# Shaping a minibinder around a phosphatase tryptophan

A tryptophan on a helix of the target stands among leucines and phenylalanines, forming an oily patch bordered by loops and strands. The target is a tyrosine-protein phosphatase domain-containing protein from Panpulmonata, possibly just one domain of it, and the binder is an 85-residue helical miniprotein. All structures and effects on binding here are computed predictions, not measurements.

Target sequence: MLLSPPGPMLGTVEDFWSLVWSENSRLIAMLCRIVERCQNQSYKYWPEVGECLDVDDVIIKTDVEDDRGTHIIRKIGLRHMKTGERRDVIHLQFLSWPDNSLPCLPTFLTFWKTFRKYKCPSSGLPIIHCRLAHVTY

Starting binder: NSSISEISSEILSNPEKFRQFIRALSAILGSPSTKKDGVKEEFKELVEKLEEVMEKIQKSGSSDEDSIKKIQQAIKRLLIILFQI

Co-folded model of the target and the binder:
Amino acid sequence: MLLSPPGPMLGTVEDFWSLVWSENSRLIAMLCRIVERCQNQSYKYWPEVGECLDVDDVIIKTDVEDDRGTHIIRKIGLRHMKTGERRDVIHLQFLSWPDNSLPCLPTFLTFWKTFRKYKCPSSGLPIIHCRLAHVTY
Amino acid sequence: NSSISEISSEILSNPEKFRQFIRALSAILGSPSTKKDGVKEEFKELVEKLEEVMEKIQKSGSSDEDSIKKIQQAIKRLLIILFQI
């Protein structure tokens, strides 16, 4: 079982992280690049390495970013301001899915195996999203 | 939407790439670790729906917005199924 919300836009970044926290999700799979339009900020919902983002009562910090070429692995730390509770969330971003075609199969399967490696039954549901996950009936 | 339109065009012009993609997903779903009830049946239904829409586009010589959305949704659902196992 997994959560499949639409990818966040600038105005919904707060809702996205609230979902991550409330579901106790420790794994996020992003199946797309950051959109390269006039404003690419609609999909970049995490801070740069060493920076923090304050969302409701949670401080979000990107601790590690490991660019593997075909995908990026990030370790994102969350800390609840009121309770002091800390969580690590693994963020996996797949880069080899061109906007206009099917994904590169060998790199996609490698990404899937990496996702399975980080999947943890004791945490909340993983989140899977991409930009093309617009809600339709 | 130009992205959706290009996906449908690539599938129509490059059907062997699509078949290779489906074969790879089928091999993963056929592995011993794939024990979830209904997963194989949902995969089969999505593949049949996708092939039906592709055939409609091929016979009509055009793709409408509804058919393109169905293709996009089916592909996304196939990938979601993969991450569920």
């Amino acid at each position: 079982m997994l959560l499949s919300p639409p990818g966040p836009m600038l105005g919904t970044v707060e809702d996205f992280w609230s979902l991550v926290w409330s579901e106790n999700s420790r794994l996020i799979a992003m199946l797309c690049r950051i959109v390269e339009r006039c404003q690419n900020q609609s999909y970049k919902y995490w801070p740069e390495v060493g920076e923090c983002l304050d969302v409701d009562d949670v401080i979000i910090k990107t601790d590690v970013e490991d660019d593997r070429g075909t995908h990026i692995i990030r370790k994102i730390g969350l800390r609840h301001m009121k309770t002091g509770e800390r969580r690590d969330v693994i963020h996996l971003q797949f880069l080899s899915w061109p906007d206009n075609s099917l994904p590169c199969l060998p790199t996609f399967l490698t990404f899937w195996k990496t996702f399975r490696k980080y999947k943890c039954p004791s945490s909340g549901l993983p989140i899977i999203h991409c930009r093309l996950a617009h809600v339709t009936y | 939407n130009s992205s959706i339109s290009e996906i449908s065009s690539e599938i129509l012009s490059n059907p062997e790439k699509f078949r290779q993609f489906i074969r790879a997903l089928s091999a993963i779903l056929g592995s011993p670790s794939t024990k979830k009830d209904g997963v194989k049946e949902e995969f089969k239904e999505l593949v049949e729906k996708l092939e039906e829409v592709m055939e409609k586009i091929q016979k009509s010589g055009s793709s409408d917005e509804d058919s393109i959305k169905k293709i996009q949704q089916a592909i996304k659902r196939l990938l979601i199924i993969l991450f569920q196992i």

That tryptophan is the target's W112. Binder helices 2 and 4 lie against it and its neighbours, while helix 1 meets the target loop at N100 and S101. Each round makes substitutions in the incumbent, the best binder so far, and is judged against it.

## Helix 2 and the target's W112

Q: In round 1, binder I28 rests on target W112, and P32, in the following loop, has no steady contact. How would I28->L/P32->V change engagement with the target?

A: It is predicted to strengthen engagement, and both substitutions carry forward. L28 spans target L109 and W112, and V32 joins it on W112. Binder F21 and L25 also reach target L102 and F108, and binder S3 hydrogen-bonds to target N100. Fuller cover of the oily patch probably helps, though neither substitution can be credited alone.

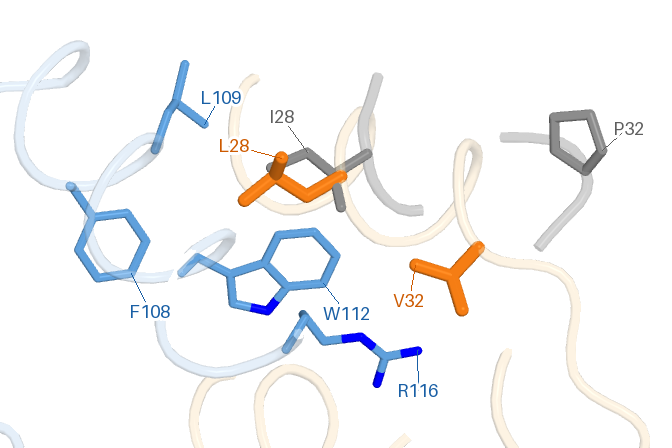
I28->L/P32->V near target L109 and W112, with old side chains gray, new ones orange and target residues blue. Dashes in these pictures mark polar contacts in a single prediction; the text follows the consensus of the predictions, so the two can differ.

## Helix 4 and the tail

Q: In round 2, binder S3 hydrogen-bonds to target N100, and F83 sits in a pocket of target A29, L31, F108, F111, W112, F115 and I128. Binder Q84 touches target L2 and I128, with backbone-mediated hydrogen bonds to K119 and P126. What does S3->Y/F83->A/Q84->F do to affinity?

A: It lowers predicted affinity sharply, and no reliable bound arrangement emerges. Alanine would leave the pocket largely empty, a plausible cause, although the other substitutions may contribute.

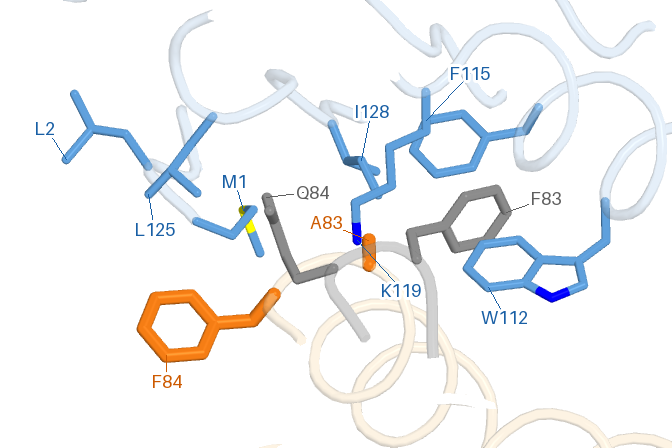
F83->A/Q84->F near target L2, W112, F115 and I128.

Q: In round 3, binder L82 lies against target F108 and W112, and its backbone hydrogen-bonds to W112. Should I expect L82->F to boost binding?

A: No, expect little change, so L82 stays. F82 keeps the same partners. Helix 4 gains contacts with target W97, L102 and P103, while binder A24 leaves target L105. Either hydrophobic side chain seems adequate here.

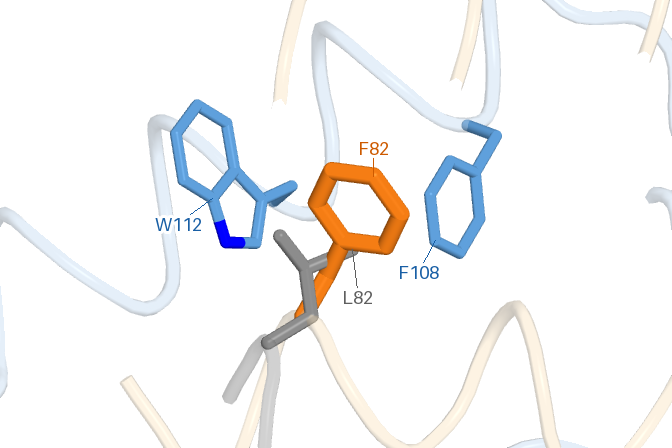
L82->F beside target F108 and W112.

Q: In round 4, binder K69 has no steady partner, Q84 lies among target L2, K119, P126 and I128, and the backbone of I85 hydrogen-bonds to target R116. Judge K69->Q/Q84->S/I85->L: does binding drop?

A: No, predicted binding holds steady, and the incumbent remains. Q69 stays free, S84 touches only target M1, and the backbone of L85 bonds to target R116 and K119. The glutamine's contacts at 84 appear replaceable.

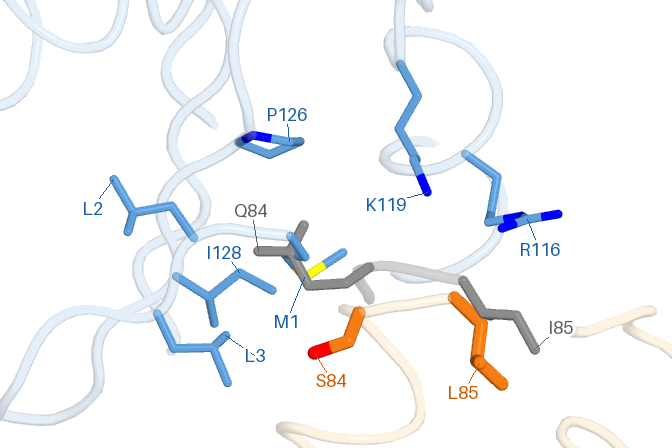
Q84->S/I85->L near target M1, L2, R116 and K119.

Q: In round 5, binder L28 covers target L109 and W112, and L79 meets target L31, W97 and F108. Is L28->M/L79->F predicted to improve on the incumbent?

A: No, it is roughly equal and is not kept. M28 holds the same partners, while F79 exchanges target L31 for P103. The binder shifts, and its I85 backbone bonds to target K119. Both positions remain hydrophobic, which may explain the tolerance.

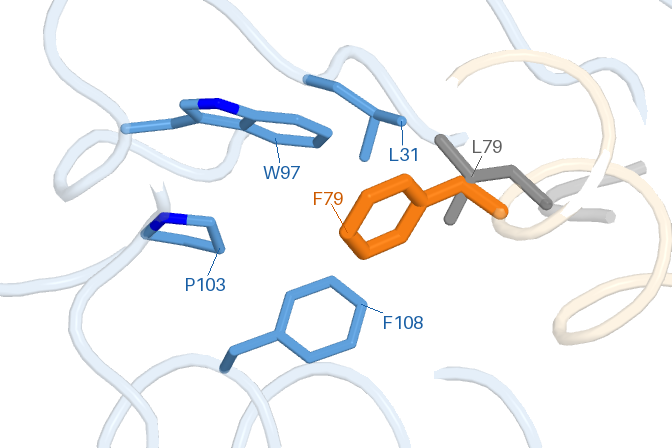
L79->F among target L31, W97, P103 and F108.

## Helices 1 and 2 and the edges of the patch

Q: In round 6, binder L25 touches target F108, V32 touches target W112, and Q84 has its partners L2, K119, P126 and I128 on the target. How would L25->F/V32->L/Q84->E change engagement?

A: It is predicted to weaken engagement, so it is discarded. F25 has no steady contact, L32 stays on target W112, and E84 retains only target L2 and the backbone bond to K119. The ring at 25 may fit poorly, but the causes cannot be separated.

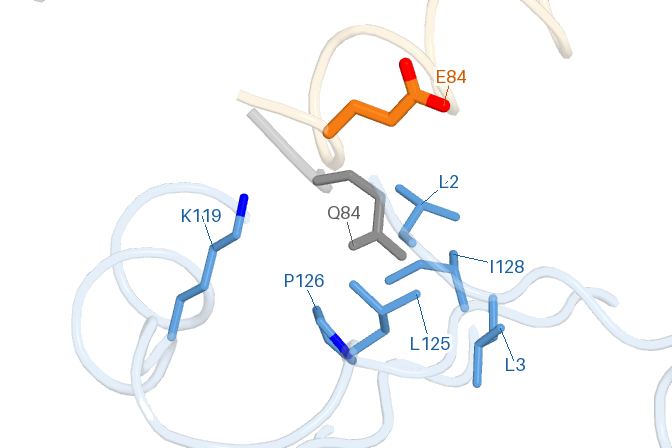
Q84->E near target L2, K119, P126 and I128.

Q: In round 7, binder E6 leans on target N100 and hydrogen-bonds to it, while K17 grazes target L102. Tell me what E6->L/K17->E does to affinity.

A: Predicted affinity falls steeply, with no trustworthy placement of the binder. Leucine's side chain cannot hydrogen-bond to the asparagine, and the charge reversal at 17 could disturb the binder's own helices. Either might be responsible.

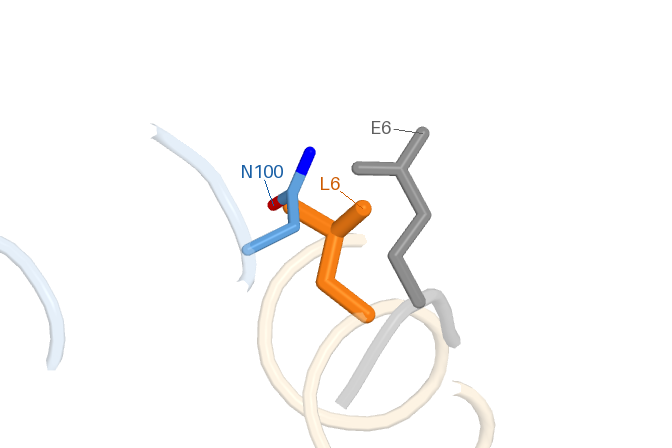
E6->L beside target N100, with the variant overlaid on the incumbent's pose.

Q: In round 8, binder L28 again starts against target L109 and W112. Should I expect L28->E to boost binding?

A: No, expect a decline, so L28 stays. E28 keeps both partners and adds a salt bridge to target K113, but the binder shifts and its S3 loses the hydrogen bond to target N100. Placing a charge against oily side chains probably costs more than the salt bridge repays.

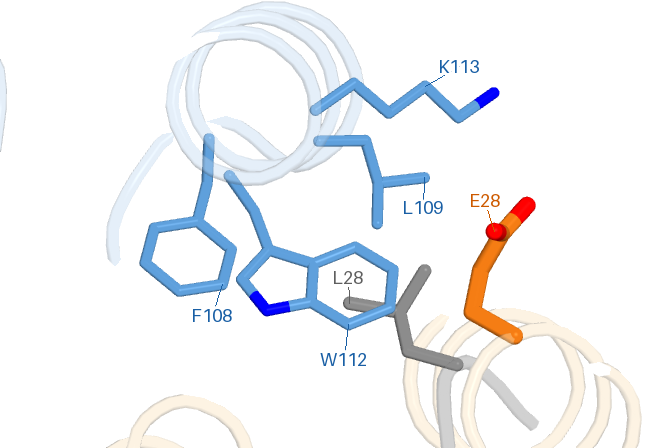
L28->E near target L109, W112 and K113.

## Between the target's W97 and F108

Q: In round 9, binder L79 nestles among target L31, W97 and F108. Judge L79->D: does binding drop?

A: Yes, predicted binding drops heavily, and no convincing complex forms. Aspartate would have to give up water among hydrophobic neighbours that offer no compensating charge. It is also a poor helix former.

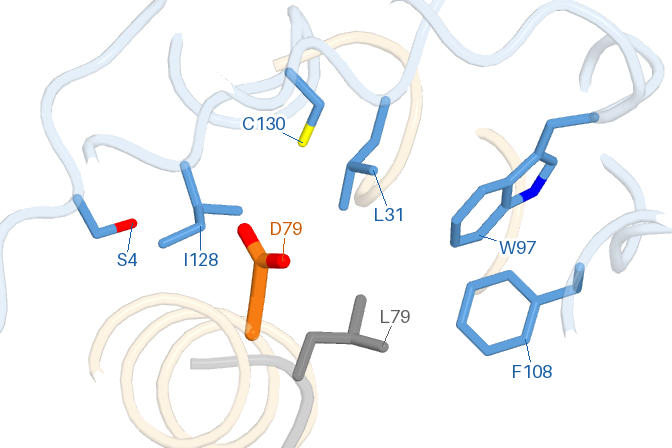
L79->D near target L31, W97 and F108, with the variant overlaid on the incumbent's pose.

Q: Round 10 starts from the same binder leucine among target L31, W97 and F108. Is L79->V predicted to improve on the incumbent?

A: Yes, it is an improvement, and V79 carries forward. It keeps target W97 and F108 but leaves L31. Binder K76 gains target W97, and the I85 backbone bonds to target K119; binder L82 loses its hydrogen bond, and Q84 leaves target L2. Given the phenylalanine and aspartate results, the site seems to need a hydrophobe, and a compact one may seat helix 4 better.

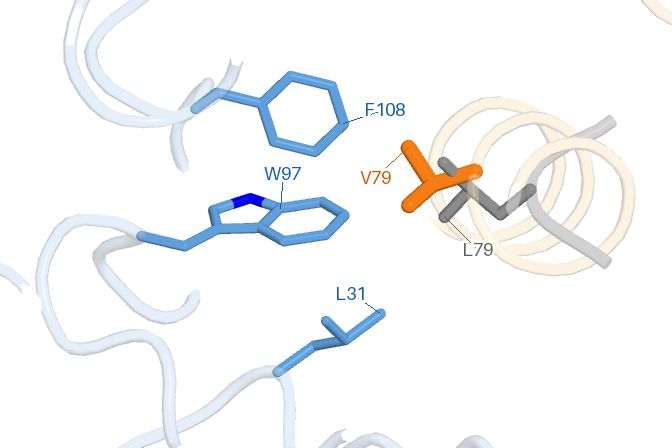
L79->V near target L31, W97 and F108.

## Helices 2 and 3 and the C-terminal end

Q: In round 11, binder R23 on helix 2 has no lasting target contact. How would R23->K change engagement?

A: Predicted engagement is essentially unchanged, and R23 stays. K23 is equally unattached and preserves the positive charge, so the target probably senses little difference.

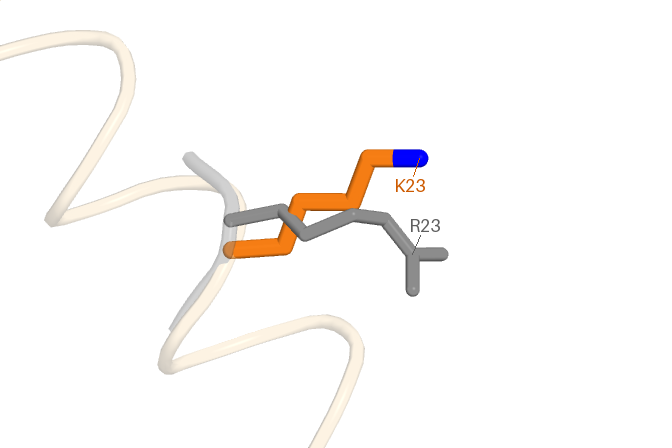
R23->K, with no target residue close enough to draw.

Q: In round 12, binder F83 fills the pocket of target A29, F108, F111, W112, F115 and I128, while Q84 only brushes target K119 and I128. What does F83->E/Q84->M do to affinity?

A: It greatly lowers predicted affinity, leaving no dependable binding mode. Burying a carboxylate among aromatic rings is the likely problem, though Q84->M is not tested separately.

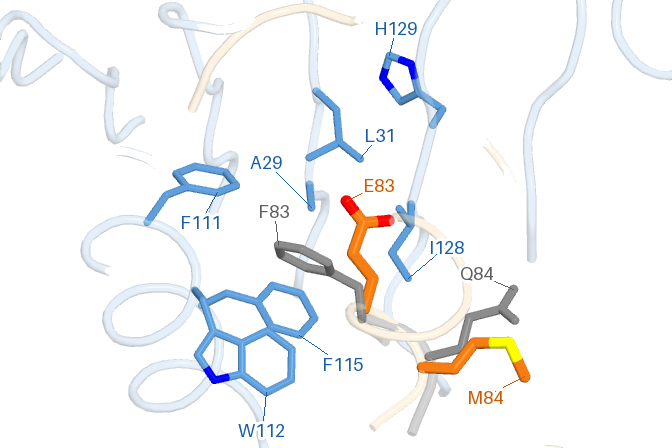
F83->E/Q84->M near target F111, W112, F115 and I128, with the variant overlaid on the incumbent's pose.

Q: In round 13, the binder's last residue, I85, hydrogen-bonds through its backbone to target K119. Should I expect I85->L to boost binding?

A: No, expect about the same, so I85 stays. L85 keeps the bond, and binder I80 picks up target I128. A backbone interaction plausibly cares little which side chain is attached.

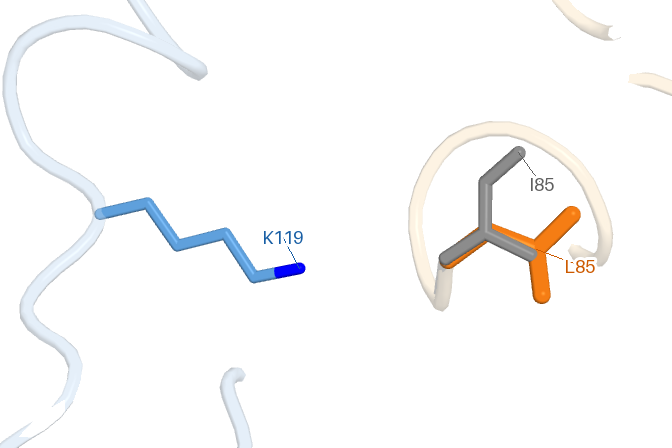
I85->L beside target K119.

Q: In round 14, binder R23 and L29 on helix 2 and E42 on helix 3 all lack steady target contacts. Judge R23->K/L29->A/E42->R: does binding drop?

A: No, predicted binding climbs, and all three carry forward. None of the new residues holds a target contact either. Binder I80 gains target I128, while binder F18 leaves target L102, S3 stops resting on target N100, and Q72 loses its hydrogen bond there. These contacts do not explain the gain. Since R23->K alone was neutral, the others may alter the binder's own packing or charge balance.

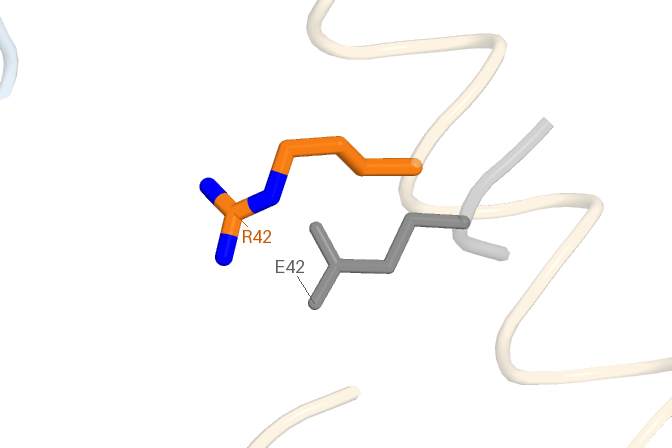
E42->R, with no target residue close enough to draw.

## Along helix 4

Q: In round 15, binder Q72 rests against target N100. Is Q72->L predicted to improve on the incumbent?

A: No, it comes out about level, and Q72 stays. L72 still touches N100. The binder shifts, its F18 regaining target L102 as its I75 leaves target W97, changes that may offset each other.

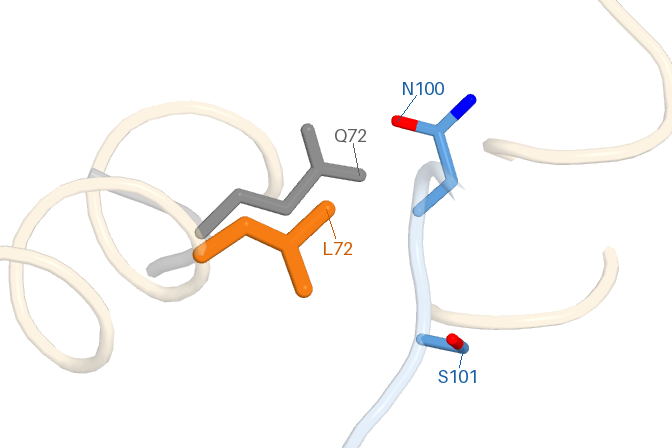
Q72->L near target N100 and S101.

Q: In round 16, binder L25 touches target F108, K76 lies along target W97 and C130, and I80 meets target I128. How would L25->F/K76->R/I80->L change engagement?

A: It is predicted to weaken engagement greatly and is rejected. F25 touches target L105 and F108, R76 keeps only C130, and L80 stays on I128. The binder shifts, gaining contacts along the target's N100 to L102 loop, but binder K17, F21 and V32 lose target L102, F108 and R116, respectively. L25->F also featured in round 6, making it a suspect, though never an isolated one.

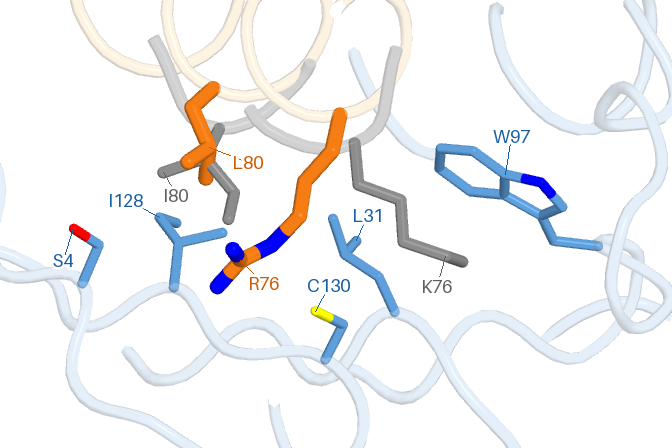
I80->L/K76->R near target W97, I128 and C130.

Q: In round 17, binder D66 has no steady partner on the target. Tell me what D66->E does to affinity.

A: Predicted affinity is much the same, so D66 remains. E66 also makes no steady contact, and a slightly longer acid away from the interface presumably matters little.

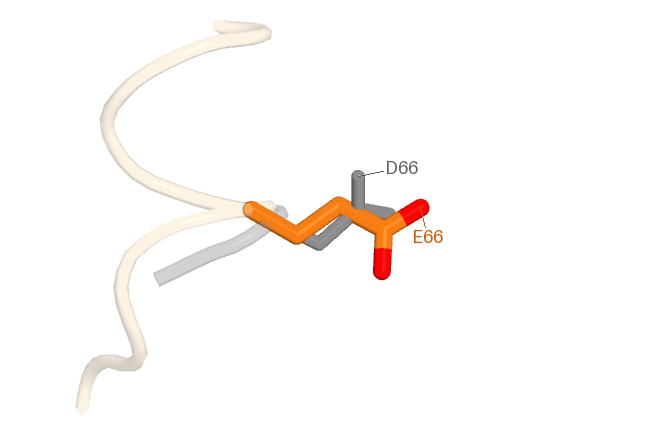
D66->E, with no target residue close enough to draw.

Q: In round 18, binder I75 covers target W97 and L102, and F83 occupies its aromatic pocket. Should I expect I75->H/F83->L to boost binding?

A: No, expect a large decline; the incumbent stands. H75 keeps both partners and hydrogen-bonds to the backbone of target S101. L83 touches target L31, F115 and I128 but misses A29, F108, F111 and W112, and binder F21 also leaves F108. Leucine probably underfills the pocket, although the more polar histidine may share the blame.

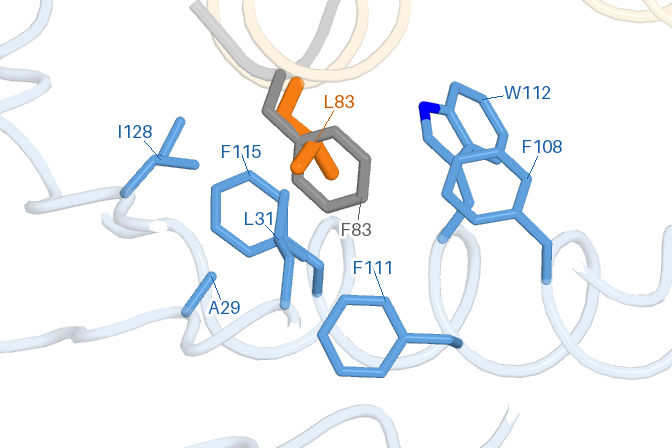
F83->L among target L31, F108, F111, W112, F115 and I128.

Q: In round 19, binder K69 makes no lasting contact with the target. Judge K69->N: does binding drop?

A: No, it is predicted to hold steady, and K69 stays. N69 finds no steady partner either. As round 4 suggested, this position seems to accept different polar side chains.

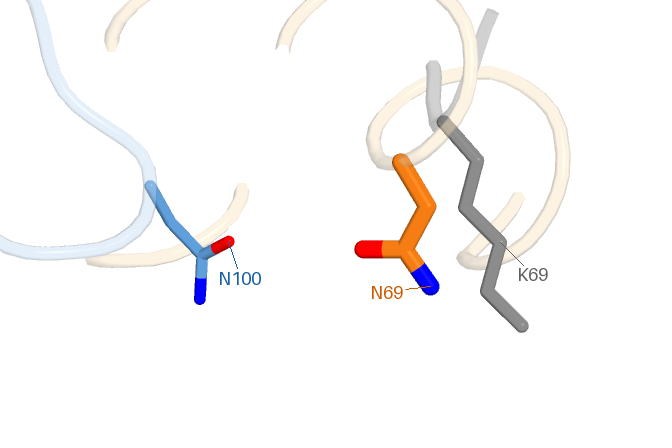
K69->N near target N100.

## The whole interface

The overall best is the design from round 14, carrying R23->K/I28->L/L29->A/P32->V/E42->R/L79->V. It is predicted to bind far better than the starting binder, with a confidently modelled interface.

Final binder: NSSISEISSEILSNPEKFRQFIKALSALAGSVSTKKDGVKERFKELVEKLEEVMEKIQKSGSSDEDSIKKIQQAIKRLVIILFQI

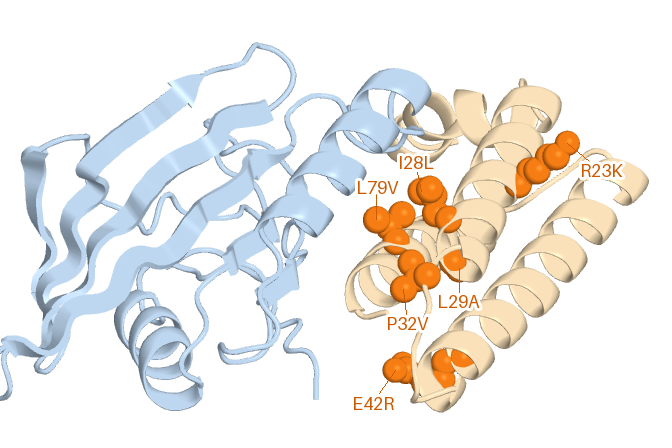
The final complex, with the target pale blue, the binder pale orange and side chains that differ from the start as orange spheres.

The predictions favor an aromatic anchor at binder position 83, filling the pocket around target F108, F111, W112 and F115. Every variant lacking that phenylalanine fares far worse, though each also carries other changes. Beside it, they favor a compact hydrophobe at binder 79 between target W97 and F108, with valine the best tried, and leucine or phenylalanine at 82.

On helix 2 and its loop, they favor L28 and V32 covering target W112, supported by binder F21 and L25 on target F108. Binder I75 and K76 lie against target W97, and helix 1 follows the target's N100 to L102 loop. Binder positions 66, 69, 72, 84 and 85 appear more forgiving.

The predictions argue against acids at binder 28, 79 and probably 83, and more tentatively against phenylalanine at 25 or changing E6 and K17 together. In these models, a new salt bridge or hydrogen bond does not make up for a poor fit to the target's oily core.